A methionine sits on a loop beside a patch of β-strands, its flexible, oily side chain available to a binding partner. It belongs to the target, a UBC core domain-containing protein from Blastocystis, and the binder is a helical miniprotein of 67 residues.

Target sequence: MSIARVGKELERMAKDNNPDIGVIWIGSDKRNLICFIRGPKDTIFEGAYFKLHCHIPDRYPFEPPVMIFMTKVWHPNISSVTGAICLDILKSKWTPALNISIALLSIQALLTAAEPTDPQDHEVATQYLQSRGDYEAKAKEWVQKYAKESILTDKEEMIEHWVRRGKNRDMVNSFLATHHWYDKGMP

Starting binder: MLKILDEYGIDYEELKKKAEELLKQNDKDYVINELYDAQYEAYKQKDENGDKLVKILLEVIDEIDEQ

Modelled complex:
């Protein structure tokens, strides 16, 4: 039952074409998703491209998805070591009315508005509170080092990259075009 | 798959060679999905070393694909 719900969510996300988020299934086991979030505009994360692992539990949507950053990020509410996320809608405030799209947008919003007094990463939170300039410099450094987009000059090569991994060609193509992940933008 | 995690070490070239052998013997999407399952298990167990190894292996596999 959870797999059918996830499938409809991904179809809706493809139709909505939100440029800030994306989701790709991994293989035939639809419990592992690769998710993407763009760094919010007008923040130190602007221009960043973040990859996340989303695991769908058996009782989804009655239990929240598990979201883990795969891209390193310097942020008080995200572990700089493991990518674990401290966000209330991913735990105590989750309800079955929420979905993967809203979860991703909420994580993006967390990047804009850190909660350093309820941190996931104490070292980062301490820096955020005590030396904001040093925090911002390191966060920008990590964006440049770990979160730069992979710019492909050939859209078909990028589609073939993901199709070889079993992803749906039309969904991959729509996702790439909508999120401007390739340099030429041919169509 | 646990063997790769158990053999976690500093030698990047040895890790790359083991990843190449694994991909030669198994379907690539199966390997990637098993690594994401291991990622979820490392997350549940708060296994920082396992988390790091899985992420390194996924990066190594991406590098092999680009060649």
């Amino acid at each position: 039952m959870s797999i059918a719900r996830v499938g409809k969510e991904l179809e809706r996300m493809a139709k909505d074409n939100n440029p800030d988020i994306g989701v790709i299934w991994i293989g035939s086991d639809k419990r592992n998703l690769i998710c993407f979030i763009r760094g919010p505009k007008d923040t130190i994360f602007e221009g960043a491209y973040f990859k996340l692992h989303c695991h769908i539990p058996d009782r989804y949507p009655f239990e929240p998805p598990v979201m883990i950053f795969m891209t390193k990020v310097w942020h008080p509410n995200i572990s700089s070591v493991t990518g674990a996320i401290c966000l209330d809608i991913l735990k105590s405030k989750w309800t079955p009315a929420l979905n993967i799209s809203i979860a991703l947008l909420s994580i993006q919003a967390l990047l804009t508005a850190a909660e350093p007094t309820d941190p996931q990463d104490h070292e980062v939170a301490t820096q955020y509170l005590q030396s904001r300039g040093d925090y911002e410099a390191k966060a920008k450094e990590w964006v440049q080092k770990y979160a730069k987009e992979s710019i492909l000059t050939d859209k078909e090569e990028m589609i073939e990259h993901w199709v070889r991994r079993g992803k749906n060609r039309d969904m991959v193509n729509s996702f790439l075009a909508t999120h401007h992940w390739y340099d030429k933008g041919m169509p | 798959m646990l063997k790769i995690l158990d053999e976690y070490g500093i030698d990047y070239e040895e890790l790359k060679k083991k990843a190449e052998e694994l991909l030669k013997q198994n379907d690539k999407d199966y390997v990637i999905n098993e690594l994401y399952d291991a990622q979820y298990e490392a997350y549940k167990q708060k296994d920082e070393n396992g988390d790091k190894l899985v992420k390194i292996l996924l990066e190594v596999i991406d590098e092999i694909d680009e060649q």

All structures and outcomes here are computed, so each verdict reflects a predicted interface and no measured affinity.

That methionine is the target's M70. The binder starts with helix 2 across the strands and helix 3 by the loops bearing M70, V81 and T82. Replacements are always in the binder, each made on the incumbent, the best design so far.

What does Q39H do in helix 2? The design is predicted to bind more tightly and becomes the incumbent. Glutamine rests against the target's H53 and M70; histidine keeps both, reaches I68 and hydrogen-bonds to H53. A ring that can both pack and bond seems to suit this partly polar spot, although binder K55 loses its bond to the backbone of target F69.

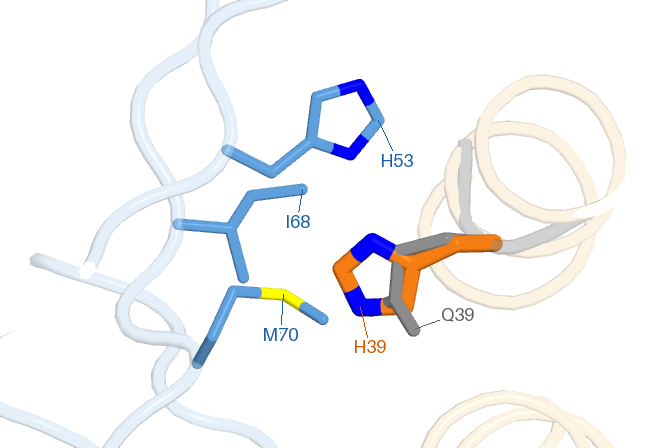
Q39H beside target H53, I68 and M70, with the old side chain gray, the new one orange and target residues blue. Dashes in these pictures mark polar contacts in a single prediction; the text follows the consensus of the predictions, so the two can differ.

How does Y40L fare? It is predicted to be neutral, and the incumbent stays. Tyrosine covers the target's H55 and V66, while leucine reaches only H55. The binder shifts, gaining a salt bridge to target R31 but losing contacts with T82, so gains and losses may cancel.

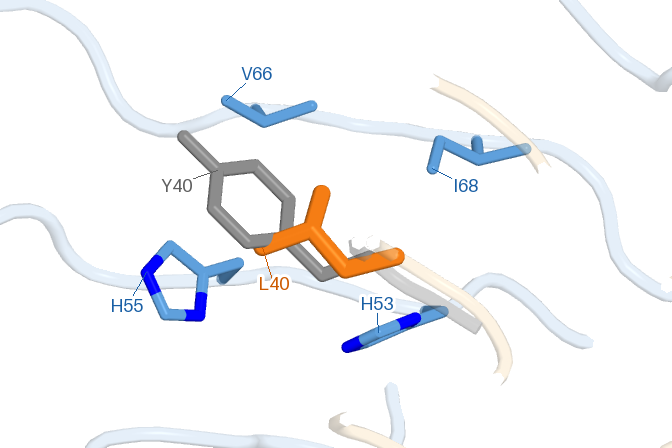
Y40L with target H53, H55, V66 and I68.

What follows from D29E, which lengthens an acidic side chain? This design scores above the incumbent and takes its place. Aspartate only grazes the target's R165 and G166, whereas glutamate lies against I26 and G27. The pose adjusts, bringing binder E34 into a salt bridge with target R31 and binder D37 against that arginine. Extra reach and the new pose may both contribute.

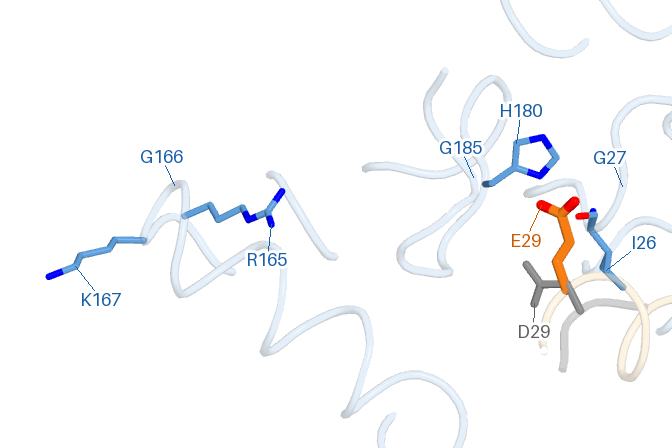
D29E with target I26, G27, R165 and G166.

And Y36W, one aromatic for another? It is a far poorer predicted binder, and no reliable complex emerges. The tyrosine nestles among the target's I26, N32, I34, H53 and M70, where tryptophan's double ring is probably too bulky.

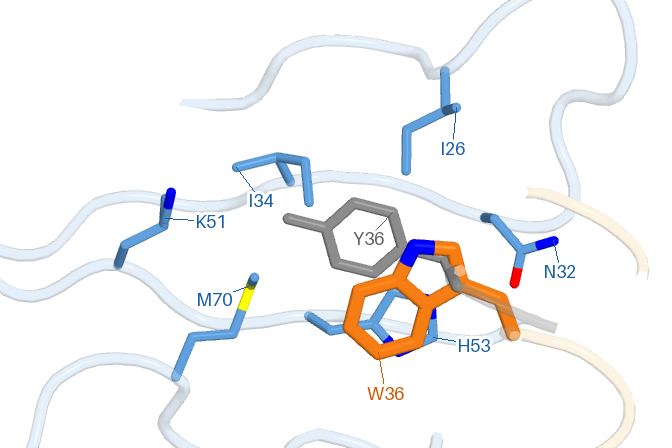
Y36W amid target I26, N32, I34, H53 and M70.

Where does K28V lead? It scores far below the incumbent, with no trustworthy placement. Binder K28 has no stable contact with the target, so the contacts do not explain this. Valine's poor fit in helices is one possibility.

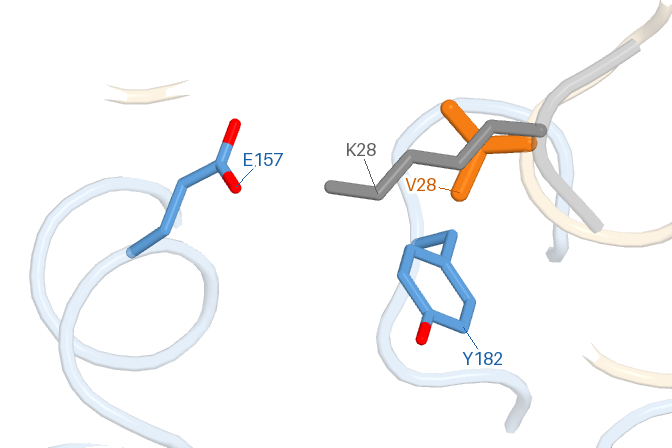
K28V laid onto the incumbent's pose, with target E157 and Y182.

What about I32Y, Y36E and D62M together? The design is predicted to bind far more weakly and finds no dependable pose. Binder I32 lies on target I26, while D62 has no steady partner in the incumbent. Putting a charge in Y36's largely oily surroundings is a plausible cause, but the three effects cannot be separated.

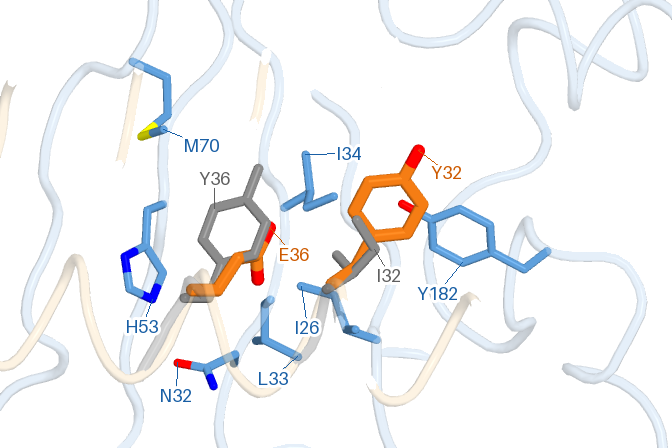
Y36E and I32Y laid onto the incumbent's pose, with target I26, N32, I34, H53 and M70.

How does helix 3 respond to E48W? The replacement is predicted to be deleterious. Glutamate leans on the target's V81, and tryptophan meets T82 instead. The large ring apparently gains too little there to make up for leaving V81.

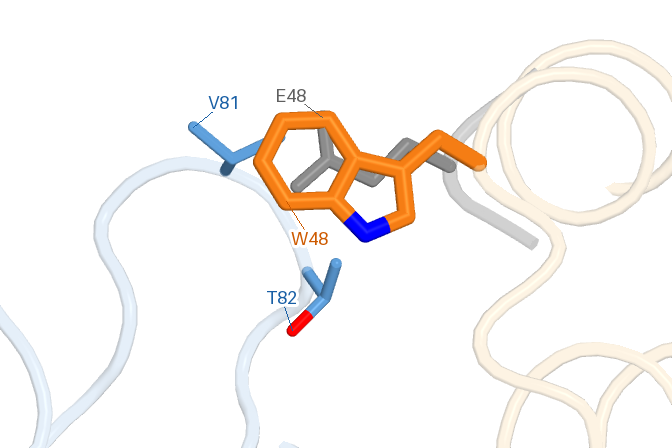
E48W with target V81 and T82.

What do Y36V, H39Q and Y43V do jointly? They score far below the incumbent, leaving the placement uncertain. Three rings disappear: the central Y36, the histidine bonded to target H53, and the tyrosine covering target V66, I68 and A84. Short valines probably cannot span these surfaces, though no single replacement can be blamed.

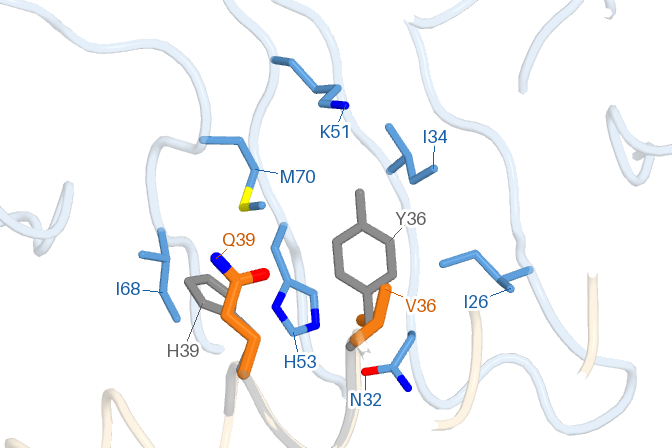
Y36V and H39Q laid onto the incumbent's pose, with target I26, I34, H53, I68 and M70.

And the combination of N33W, Y36V and D51Y? This is a much poorer predicted binder, without a credible pose. Binder N33 touches target I26 and hydrogen-bonds to N32, while binder D51 rests on target T82. Enlarging both could crowd the interface, and shrinking Y36 could hollow it, but their shares are unknown.

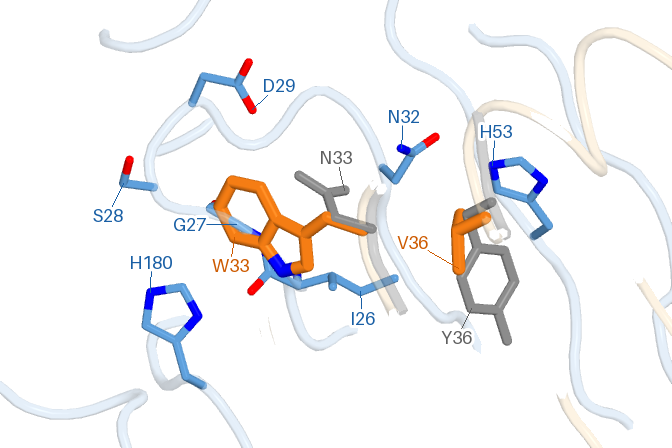
N33W and Y36V laid onto the incumbent's pose, with target I26, G27, N32 and H53.

What happens with E29W? Predicted binding is far weaker, and the complex cannot be placed with confidence. Glutamate fits along the target's I26 and G27, and a rigid indole may be too large for that loop or too poor a substitute for an acid.

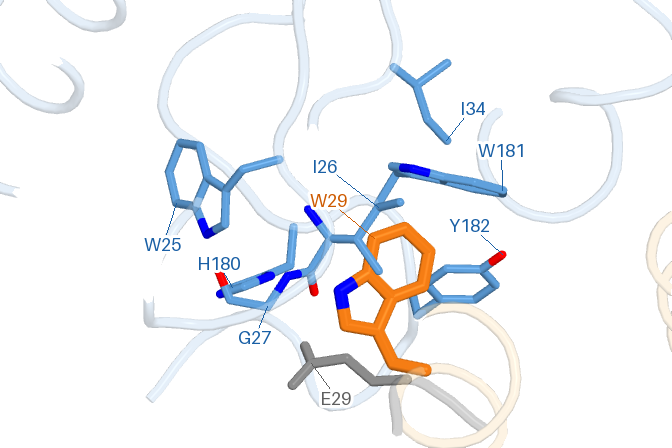
E29W laid onto the incumbent's pose, with target W25, I26 and G27.

How do E29D, E34A and L58M add up? They score about level with the incumbent, which stays. Aspartate only brushes target I26, and alanine gives up the salt bridge to R31. Meanwhile methionine packs on target M70 and T82, where leucine merely skims M70, and the shifted binder brings V54, K55 and I61 against the target's loops. Helix 3 may recover what helix 2 gives up.

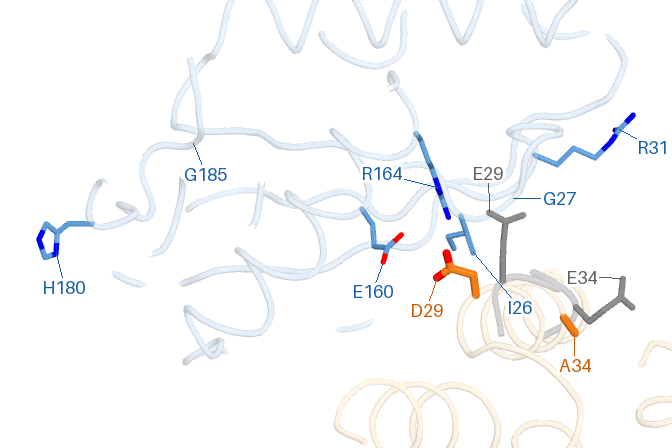
E29D and E34A with target I26, G27 and R31.

What is the effect of Y43W? It is predicted to be strongly deleterious, with no convincing pose. Tyrosine lies over the target's V66, I68 and A84. Tryptophan is amply hydrophobic for such neighbors, so its shape is the likelier obstacle.

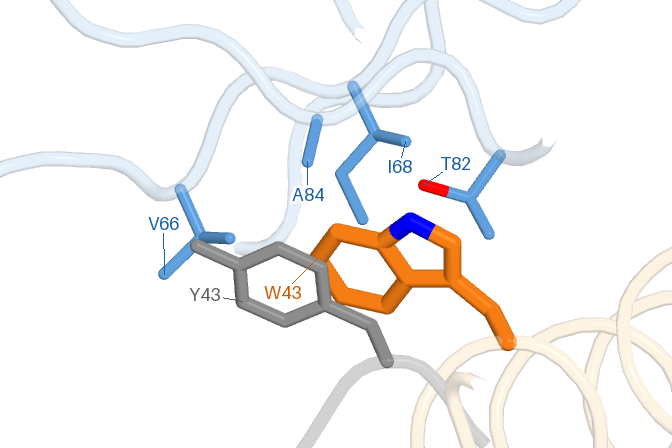
Y43W laid onto the incumbent's pose, with target V66, I68 and A84.

Where does K55L leave the design? It is predicted to bind more weakly. Lysine packs on target M70 and hydrogen-bonds to the backbone of T82, while leucine can only pack. The pose also moves, parting binder E34 and D37 from target R31 and binder H39 from M70. A long chain with a polar tip seems better suited here.

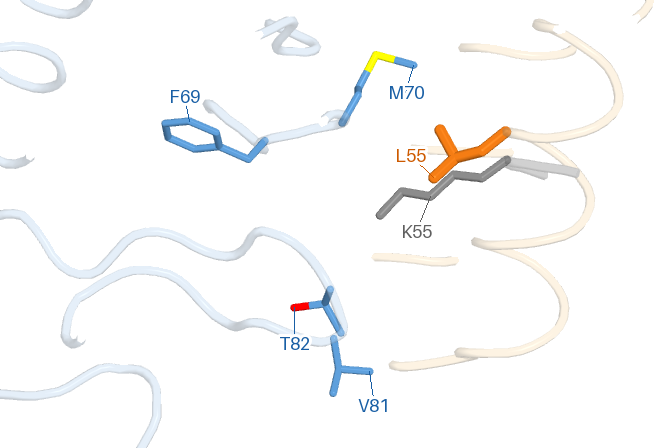
K55L with target F69, M70, V81 and T82.

What does Y40T change? Predicted binding is about the same, so it is not adopted. Threonine lets go of the target's V66 but keeps touching H55 and adds a hydrogen bond to it. As with leucine, the ring appears dispensable when contact with H55 remains.

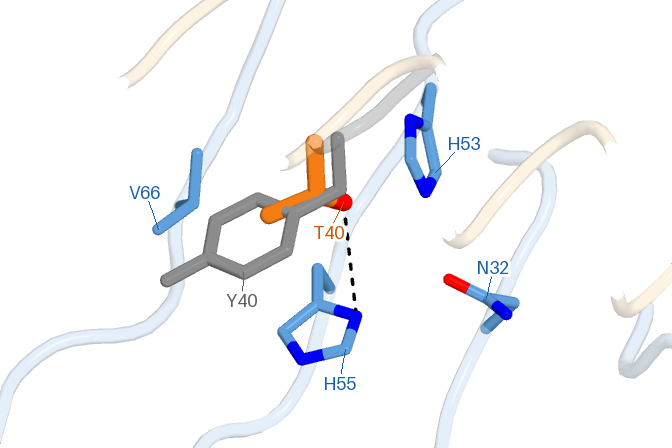
Y40T with target H53, H55 and V66.

How do M1K, D65E and E66N fare together? The design is a better predicted binder, and all three carry forward. Binder positions 1 and 66 make no steady contact before or after, but E65 forms a salt bridge with target K51 that the shorter aspartate lacks. The binder shifts, giving up target R31 while its V54, K55 and L58 settle on T82, V81 and M70, respectively. The bridge is an appealing explanation, though D65E is not tested alone.

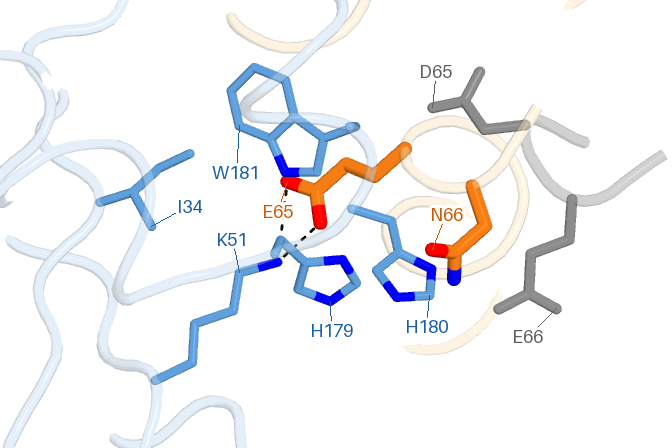
D65E and E66N, with the old binder laid onto the new pose, near target I34 and K51.

What comes of K55I, I61W and E65Q? The design scores far below the incumbent and has no reliable pose. Binder K55 rests on target V81, I61 rests on M70, and E65 pairs with K51. A shorter branched chain, a bulky ring and a lost charge could each disturb helix 3, and their effects are entangled.

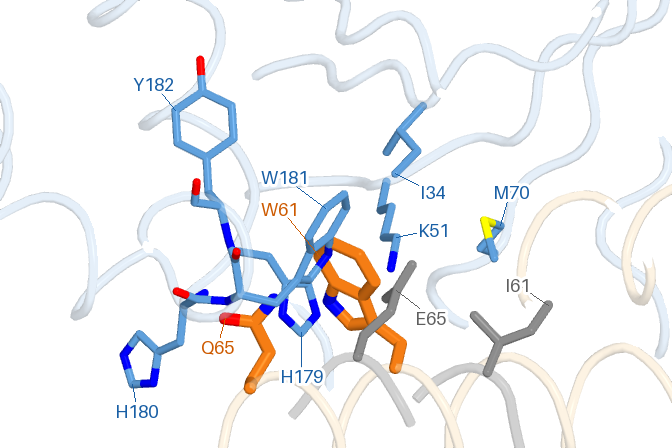
I61W and E65Q laid onto the incumbent's pose, with target I34, K51 and M70.

The best design overall carries M1K, D29E, Q39H, D65E and E66N. It scores far above the start, and its interface is modelled with confidence.

Final binder: KLKILDEYGIDYEELKKKAEELLKQNDKEYVINELYDAHYEAYKQKDENGDKLVKILLEVIDEIENQ

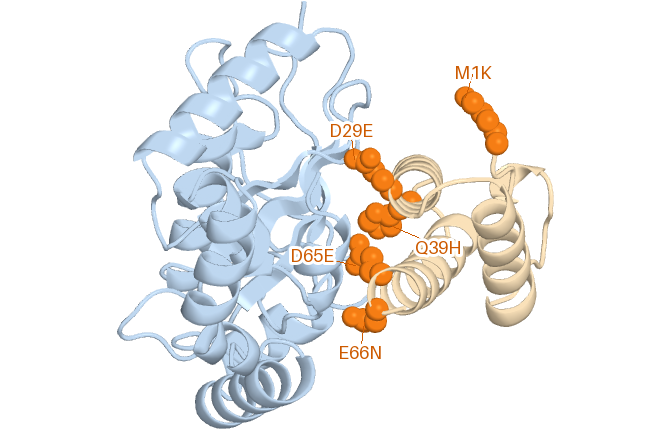
The final complex, with the target pale blue, the binder pale orange and side chains that differ from the start as orange spheres.

For this target, the predictions favor moderately sized rings along binder helix 2: Y36 among target I26, I34, H53 and M70, H39 bonded to H53, and Y43 over V66, I68 and A84. Binder N33 and D37 supply hydrogen bonds to target N32. Position 40 accepts tyrosine, leucine or threonine against target H55. Glutamate is favored at binder position 29, although it has no steady contact in the final pose.

On helix 3, the models favor aliphatic side chains, with L58 and I61 on target M70 and V54 on T82. They also prefer lysine to leucine at binder position 55 and, more tentatively, glutamate at 65 facing target K51. They disfavor tryptophan at binder positions 29, 36, 43 and 48, and valine at 28, and every design that replaces Y36 is predicted to bind far more weakly.